# An antibody against a Nocardiopsis monooxygenase family protein

Arginine poses a double problem for a binder: its charged tip needs polar partners, while its long stem and flat faces suit nonpolar packing. This site, on an antibiotic biosynthesis monooxygenase family protein from Nocardiopsis, mixed arginines with acidic and hydrophobic residues across helices and a strand. All structures and outcomes here were computed by a structure prediction model, and none was tested experimentally.

Target: MLTLIITFTVTGDPDAFVEAQSAVIAHASGFPGFGGSQLHRSLTDPNTYVEVVEWADADAHRAAVADPDFRLRLGEMARHVTASSDRFEPIGAH

Starting antibody Fv: VH: QVQLVQSGAEVKKPGASVKVSCKASGYTFTSYDINWVRQAPGQGLEWIGWIYPGTGETKYNEKFKGRVTMTRDTSISTAYMELSRLRSDDTAVYYCATAGNIFDPEKGYWGQGTLVTVSS VL: DIQMTQSPSSLSASVGDRVTITCKASQNIAFFLAWFQQKPGKAPKALIYSAHKLESGVPSRFSGSGSGTDFTLTISSLQPEDFATYYCQQELKYPWTFGQGTKLEIK

Structure prediction before any mutation:
């Protein structure tokens, strides 16, 4: 299991970002190994969002982000935000 | 920091093969594509193909189909590109390179290049 | 394949000049555009990725702009070490394709 945690800082319209992010996730859900996504809005900064994304493994994630149509959708979303991310593995279960 | 260190220059005759190595360090070798690009003397850059070290999957530019083979050895973090049935117009500097993703800003690393000269 | 066309193919400029190089893609590539600098006998050096983001260690006099099909590399105040050949590259999809290069020479 590969977990991505992505921090977005909205630079444009937050509603446009959320719509574009929804389209990215809809497209991602068609790829093998997609394990779901949860987008969170900051309660203290209306321009900060955090997304937790699950992939079966790094190979599944690589295959998805190499796809040109997925990359174009990421590019459309990137018009509304700056982002940083990191990759995690689960180390605890409850 | 990311480094890609390539094998040394080679001189070959037409019809021979060459195998260029690219040793990676400073990142998780199995998680990113290694691309191969060449540049003939005085010319622009031409993409040859990629290998994904995690699975060994490859994709080749159609111009090189049947003549190029890309492999890797994950135990030493090294990628290889072999070009067969060499012709004089294969004389070029051959580079390995990585690409970043749109969320990871410190990417676009290139090896130092390997000159392959094909002459009779 | 996505064709990349650079303009101009060469240009002459003096130290301190502002220089602009353009790159046009044959189809929408969003922000998937990189710029490289290459000096004779050296490997290409990455300058800009994602159309506008500076690679680590690249001087702030370099900047990139554009999206979609039309892109620009700007050097705001030319330095002696900036005389080189510059390439654009699309990173949207394989095969990777490059502009033909722009040779920047000292006037």
């Amino acid at each position: 299991m590969l977990t991505l945690i992505i921090t977005f800082t909205v630079t444009g319209d937050p509603d446009a970002f959320v719509e574009a992010q929804s389209a990215v996730i809809a497209h991602a859900s068609g790829f093998p190994g997609f394990g779901g996504s949860q987008l969170h809005r900051s309660l203290t900064d209306p321009n900060t969002y955090v997304e937790v994304v699950e992939w079966a493994d790094a190979d599944a994630h690589r295959a998805a982000v190499a796809d040109p149509d997925f990359r174009l959708r990421l590019g459309e979303m990137a018009r509304h935000v700056t982002a940083s991310s990191d990759r995690f593995e689960p180390i605890g279960a409850h | 920091q990311v480094q890609l260190v390539q094998s040394g220059a080679e001189v070959k005759k037409p019809g021979a093969s060459v195998k260029v190595s690219c040793k990676a360090s400073g990142y998780t070798f199995t998680s990113y594509d290694i691309n191969w690009v060449r540049q003939a003397p005085g010319q622009g850059l031409e993409w040859i193909g990629w290998i994904y070290p995690g699975t060994g999957e490859t994709k080749y530019n159609e111009k090189f189909k049947g003549r190029v083979t890309m492999t890797r050895d994950t135990s030493i973090s090294t990628a290889y590109m072999e070009l067969s049935r060499l012709r004089s117009d294969d004389t070029a500097v051959y580079y390995c390179a990585t690409a970043g993703n749109i969320f990871d800003p410190e990417k676009g690393y290139w090896g130092q290049g390997t000159l392959v000269t094909v002459s009779s | 394949d996505i064709q990349m066309t650079q303009s101009p193919s060469s240009l002459s400029a003096s130290v301190g000049d502002r220089v602009t190089i353009t790159c046009k893609a044959s189809q929408n590539i969003a922000f998937f555009l990189a710029w490289f600098q290459q000096k004779p006998g050296k490997a290409p050096k990455a300058l800009i990725y994602s159309a506008h983001k500076l690679e680590s260690g690249v001087p702030s006099r370099f900047s990139g702009s554009g999206s979609g099909t039309d892109f620009t590399l700007t050097i705001s105040s030319l330095q002696p070490e900036d005389f080189a050949t510059y390439y654009c590259q699309q990173e949207l999809k394989y095969p990777w394709t490059f502009g033909q290069g722009t040779k920047l020479e000292i006037k």

Binder residues are marked HC (heavy chain) or LC (light chain), and unmarked residues belong to the target. Numbering is sequential along each chain. Each trial was compared with the parent, the best design up to that point.

## CDR-H3 and the target strand

Trial 1 combined HC F103A with LC L92V and was predicted to weaken binding. HC F103 had packed on A83, while LC L92 had touched L72 and made a backbone hydrogen bond with R71. Both side chains shrank, but the variant could not be placed reliably, leaving their separate effects unclear. The parent stayed.

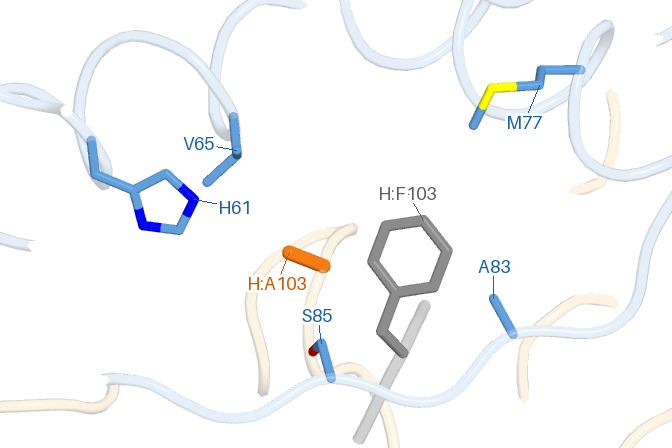
HC F103A near A83 and S85, overlaid on the parent's pose, with the old side chain gray, the new one orange and target residues blue. Dashes in these pictures mark polar contacts in a single prediction; the text goes by what most predictions agree on, which may be fewer bonds.

In trial 2, HC F103D was predicted to strengthen binding and was carried forward. The ring's packing on A83 gave way to an aspartate that only grazed S85. That contact explained little, although a carboxylate may have suited a strand that also carried R87.

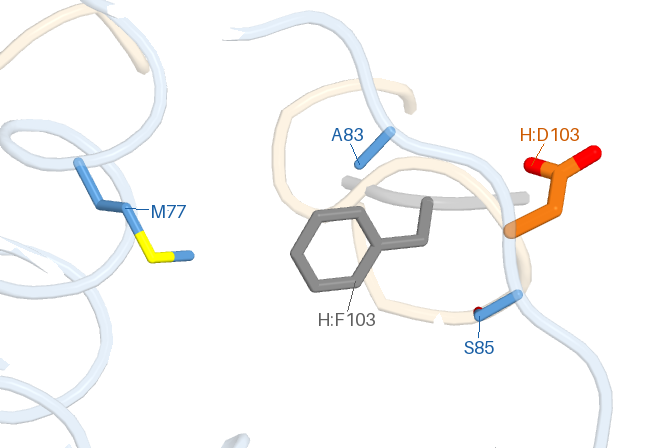
HC F103D beside M77, A83 and S85.

## The heavy-chain loops around D59, R62 and R87

HC Y52I, in trial 3, was expected to reduce affinity sharply and was dropped. The tyrosine had hydrogen-bonded to D59 and packed against both D59 and R62. The variant had no dependable pose, plausibly because isoleucine offered neither a hydroxyl nor a flat ring.

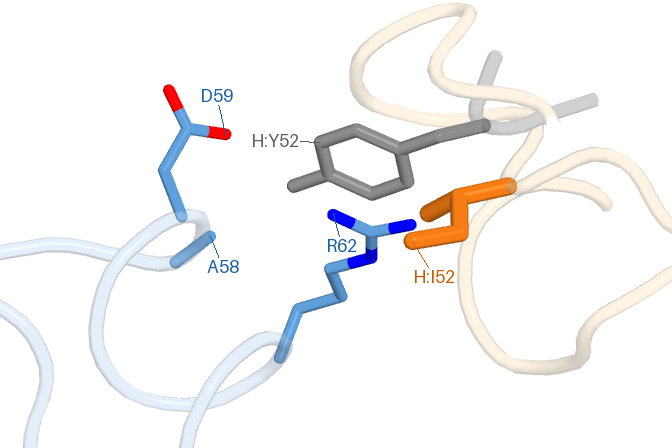
HC Y52I near D59 and R62, superimposed on the parent's pose.

Trial 4 paired HC S31D with LC E91Y and scored far below the parent, which was retained. HC S31 had brushed R87, and LC E91 had made a backbone hydrogen bond with R71. The variant's placement was uncertain. Swapping an acid for a bulky ring beside an arginine may have been costly, but the trial did not separate the replacements.

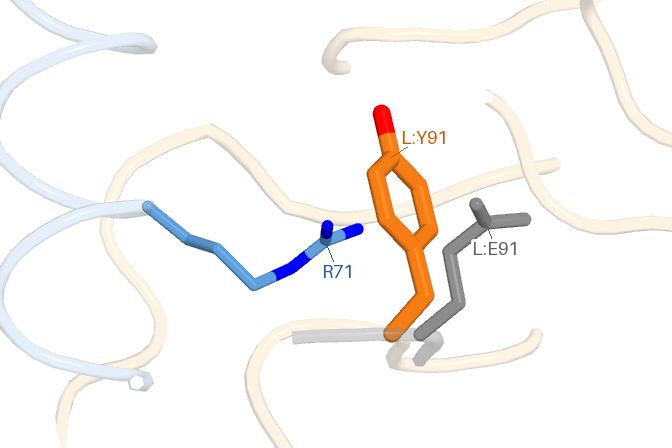
LC E91Y near R71, overlaid on the parent's pose.

With HC Y32Q and HC Y52D, the trial 5 design was predicted to bind more weakly and was set aside. HC Y32 had rested on R87, and HC Y52 on D59 and R62. No reliable pose emerged. Both arginines lost an aromatic neighbour, and the new aspartate might also have repelled D59.

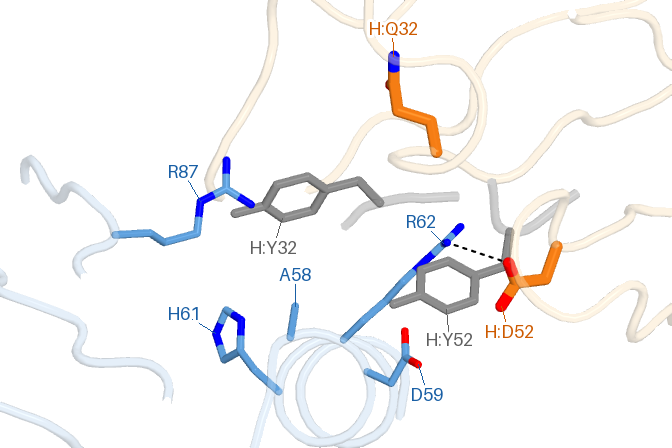
HC Y52D and HC Y32Q with D59, R62 and R87.

## The R71 helix and the neighbouring strand

Trial 6 introduced HC I102L and LC F32W, which together were expected to enhance affinity and defined the new parent. HC I102 had skimmed S85, whereas the leucine made no lasting contact. LC F32 had packed on R71; tryptophan kept that packing, reached L74 and hydrogen-bonded to the R71 backbone, although LC L92 lost its own bond to R71. Unlike phenylalanine, tryptophan has a ring NH to donate, making it the likelier contributor, though it was not tested alone.

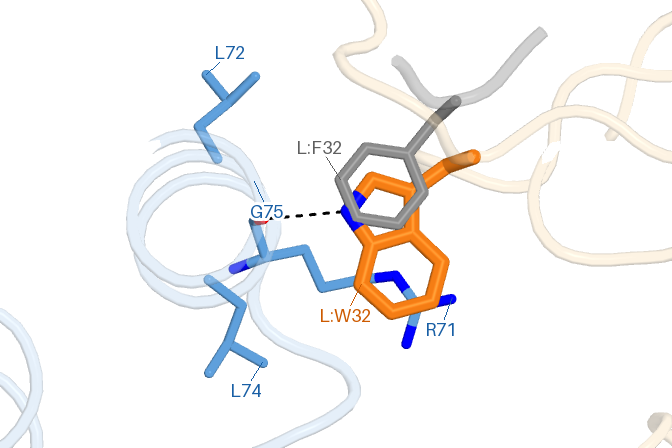
LC F32W beside R71, L74 and G75.

The reversal HC D103F, in trial 7, scored below the parent and was not kept. By then the aspartate formed a salt bridge with R87. Phenylalanine instead packed on L74, M77, A78 and A83. HC L102 also reached L74, and LC L92 regained its R71 bond while leaving P68. The added hydrophobic contact apparently did not make up for the lost charge pair.

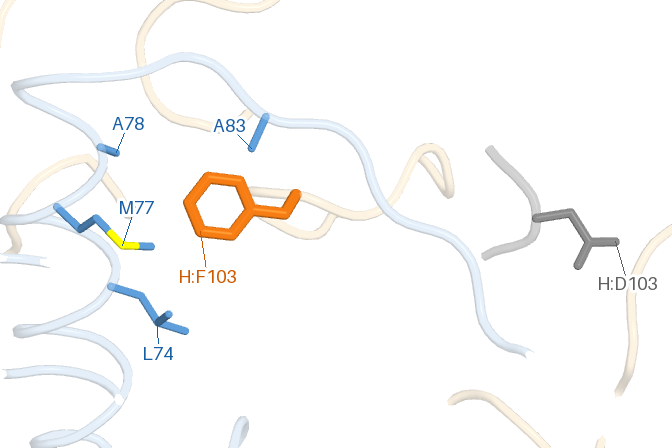
HC D103F near L74, M77, A78 and A83, with the parent laid onto the variant's pose.

Trial 8, LC W32F plus LC E91D, was predicted to weaken binding, so the parent stood. Phenylalanine still packed on R71 but lost the indole's hydrogen bond and L74 contact. LC D91 preserved the backbone bond to R71. The visible losses pointed to LC position 32, although shortening the acid could also have mattered.

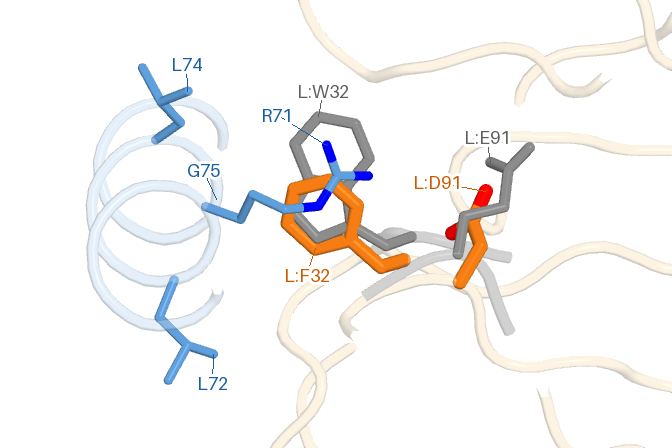
LC W32F and LC E91D around R71 and L74.

LC L92D was expected to reduce affinity greatly in trial 9 and was discarded. Leucine had lain against P68, R71 and L72, and the variant could not be positioned with confidence. Despite the nearby arginine, this patch probably called for nonpolar carbon, since a carboxylate is costly to strip of water.

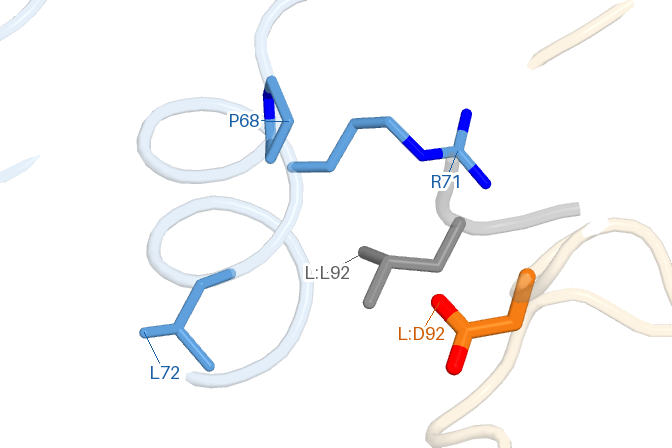
LC L92D beside P68, R71 and L72.

## CDR-H2 and the CDR1 loops

Trial 10 tested HC Y52T, which scored below the parent and went no further. Threonine lost the tyrosine's bond and packing with D59 and scarcely reached R62. HC Y32 also lost a hydrogen bond to R87, and LC L92 left P68. A hydroxyl on a short side chain seemed insufficient; together with the isoleucine and aspartate variants, this suggested that the ring's reach and flat face mattered.

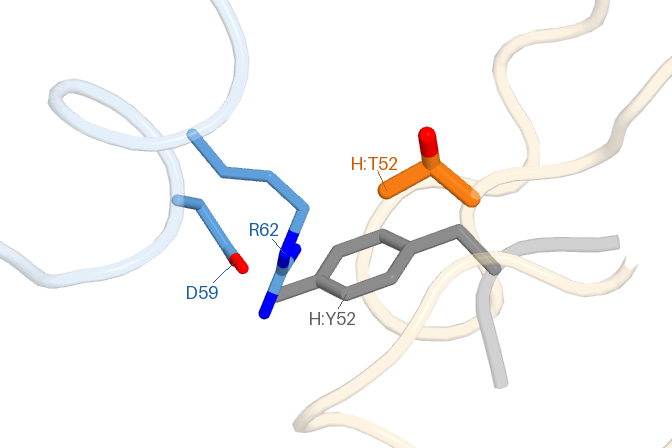
HC Y52T near D59 and R62.

Carrying LC F31I and LC W96Y, the trial 11 design was predicted to bind more tightly and became the parent. LC F31 had covered L74, G75 and A78, while isoleucine touched only G75. LC Y96 grazed R71, where tryptophan had made no steady contact.

Elsewhere, HC T55 gained packing on D59, LC N28 a hydrogen bond to E76, and LC S67 packing on R79. Lost were the HC Y32 bond to R87, LC W32 packing on L74 and LC L92 packing on P68. The smaller side chains may have let the antibody settle differently, but neither could be credited alone.

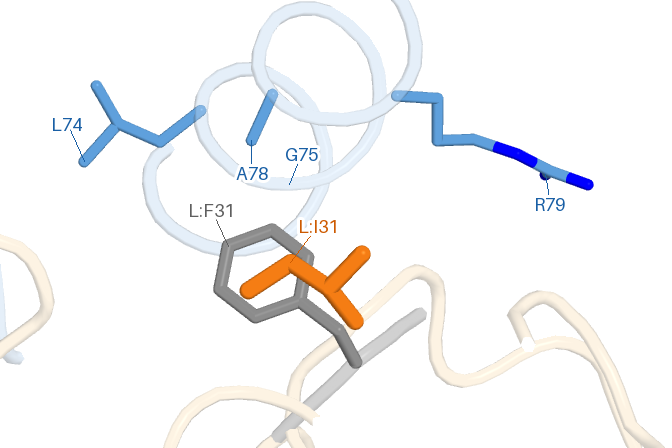
LC F31I beside L74, G75 and A78.

In trial 12, HC E57Y with LC W32F was predicted to weaken binding severely, and neither was retained. HC E57 had formed a salt bridge with R62, while LC W32 had bonded to the R71 backbone and packed on R71 and G75. The variant lacked a trustworthy pose, perhaps because polar anchors were removed on both chains at once.

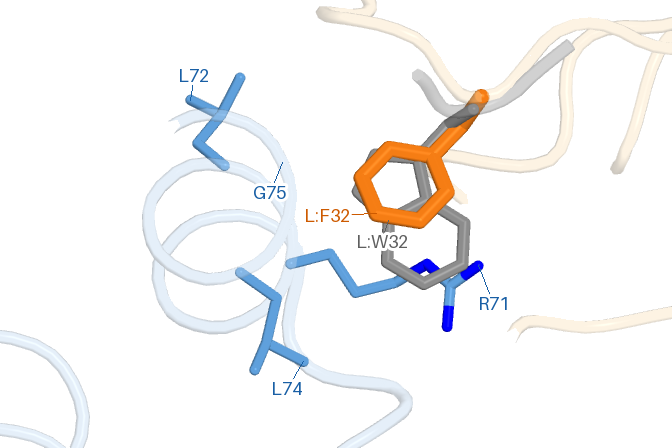
LC W32F near R71 and G75.

Trial 13 tried HC S31D by itself; it was expected to reduce affinity and was dropped. Serine had made no steady contact, aspartate merely brushed R87, and HC D103 gained packing on H61. These contacts did not explain the decline, but an acid near an arginine was evidently no guarantee of a salt bridge.

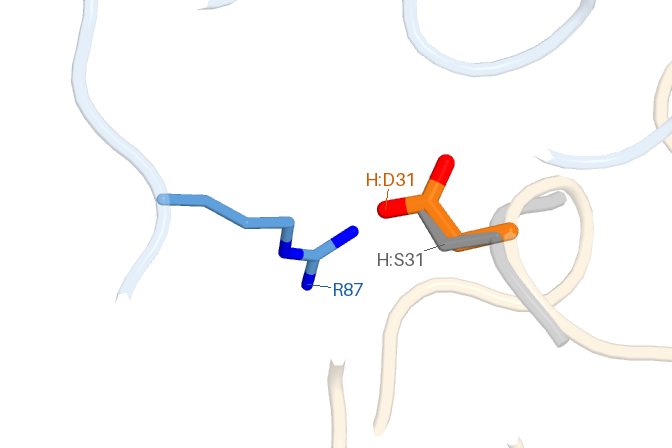
HC S31D near R87.

LC A30I and LC K93L, combined in trial 14, scored far below the parent and were left behind. LC A30 had sat on G75; isoleucine spread over L72, G75, E76 and R79. LC position 93 only grazed P68 with either residue. Meanwhile LC N28 lost its bond to E76 and LC S67 its packing on R79. The added bulk may have displaced these neighbours, though losing the lysine could also have contributed.

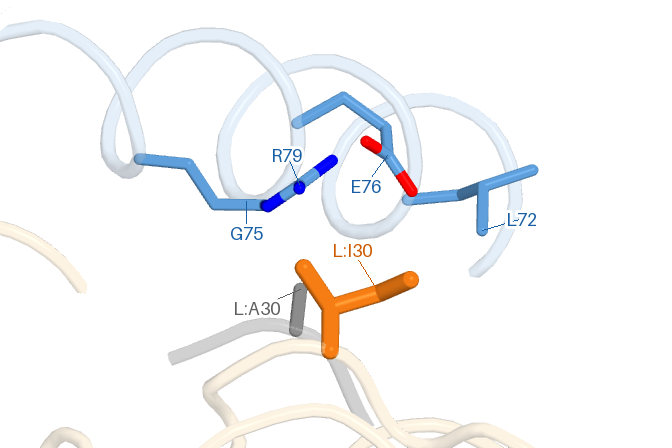
LC A30I against L72, G75, E76 and R79.

## The CDR3 loops

Trial 15 made LC L92V alone, which was expected to enhance affinity and was adopted. Valine kept leucine's packing on R71 and L72, and LC I31 gained contact with A78. A shorter, still nonpolar side chain may have allowed a closer fit. This hinted that HC F103A had been the liability in trial 1, although the parents differed.

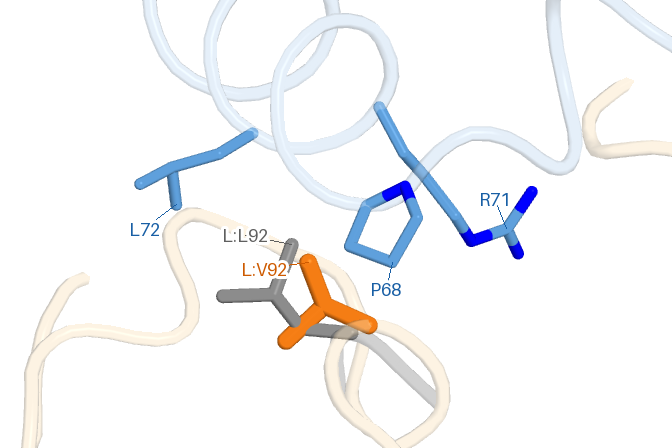
LC L92V beside P68, R71 and L72.

On this parent, trial 16 revisited HC D103F, which was predicted to weaken binding and was not kept. The aspartate had only lightly touched S85 and R87. Phenylalanine packed on I6, L74 and S85 and made a backbone hydrogen bond with S85, while HC N101 lost contact with V65. With no salt bridge to lose here, the preference for aspartate may have reflected loop shape or longer-range attraction to R87.

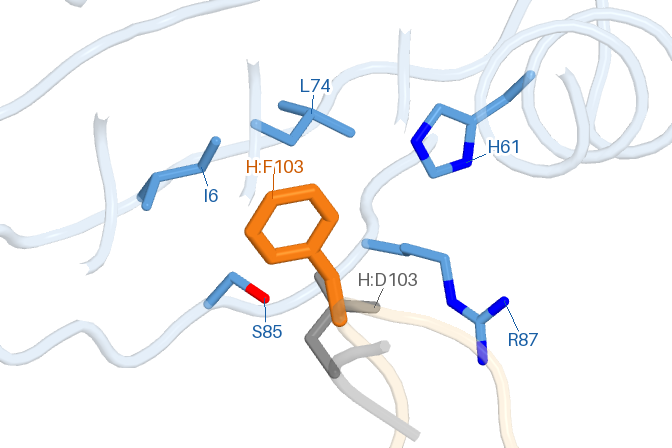
HC D103F among I6, L74, S85 and R87.

Trial 17 joined HC D103F with LC K93M and scored below the parent, which remained in place. In place of the aspartate's light contacts, phenylalanine packed on I6, H61 and V65 and bonded through the backbone to S85. Methionine reached P68, where lysine had made no steady contact, but HC N101 again left V65. The extra packing did not offset whatever the aspartate had provided.

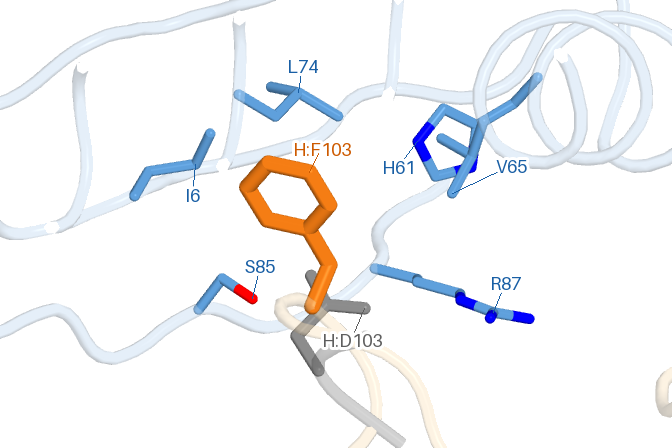
HC D103F near I6, H61, V65 and S85.

## The whole interface

The best design came from trial 15 and carried HC I102L, HC F103D, LC F31I, LC F32W, LC L92V and LC W96Y. It had a confidently modelled interface and was predicted to bind far more tightly than the start.

Final design: VH: QVQLVQSGAEVKKPGASVKVSCKASGYTFTSYDINWVRQAPGQGLEWIGWIYPGTGETKYNEKFKGRVTMTRDTSISTAYMELSRLRSDDTAVYYCATAGNLDDPEKGYWGQGTLVTVSS VL: DIQMTQSPSSLSASVGDRVTITCKASQNIAIWLAWFQQKPGKAPKALIYSAHKLESGVPSRFSGSGSGTDFTLTISSLQPEDFATYYCQQEVKYPYTFGQGTKLEIK

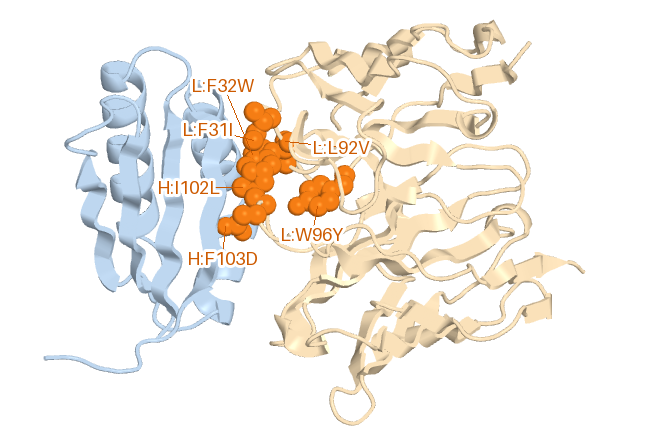
The final complex, with the target pale blue, the binder pale orange and side chains that differ from the start as orange spheres.

The predictions favored surrounding R62 with both charge and rings: salt bridges from HC D33 and HC E57, and packing from HC W50 and HC Y52, which also hydrogen-bonded to D59. Near the strand they favored aspartate over phenylalanine at HC position 103, although HC D104 supplied the final salt bridge to R87.

Along the R71 helix, they favored designs with a hydrogen-bonding indole at LC position 32 and a compact hydrophobe at LC position 92, alongside the LC E91 backbone bond. Modest side chains, LC A30 and LC I31, covered G75, while LC N28 and LC S67 bonded to E76 and R79.

The predictions argued against shortening HC Y52, placing an acid at LC position 92 or HC position 31 and, less certainly, adding bulk at LC position 30. Additional hydrophobic contact repeatedly accompanied weaker predicted binding when existing polar contacts were lost.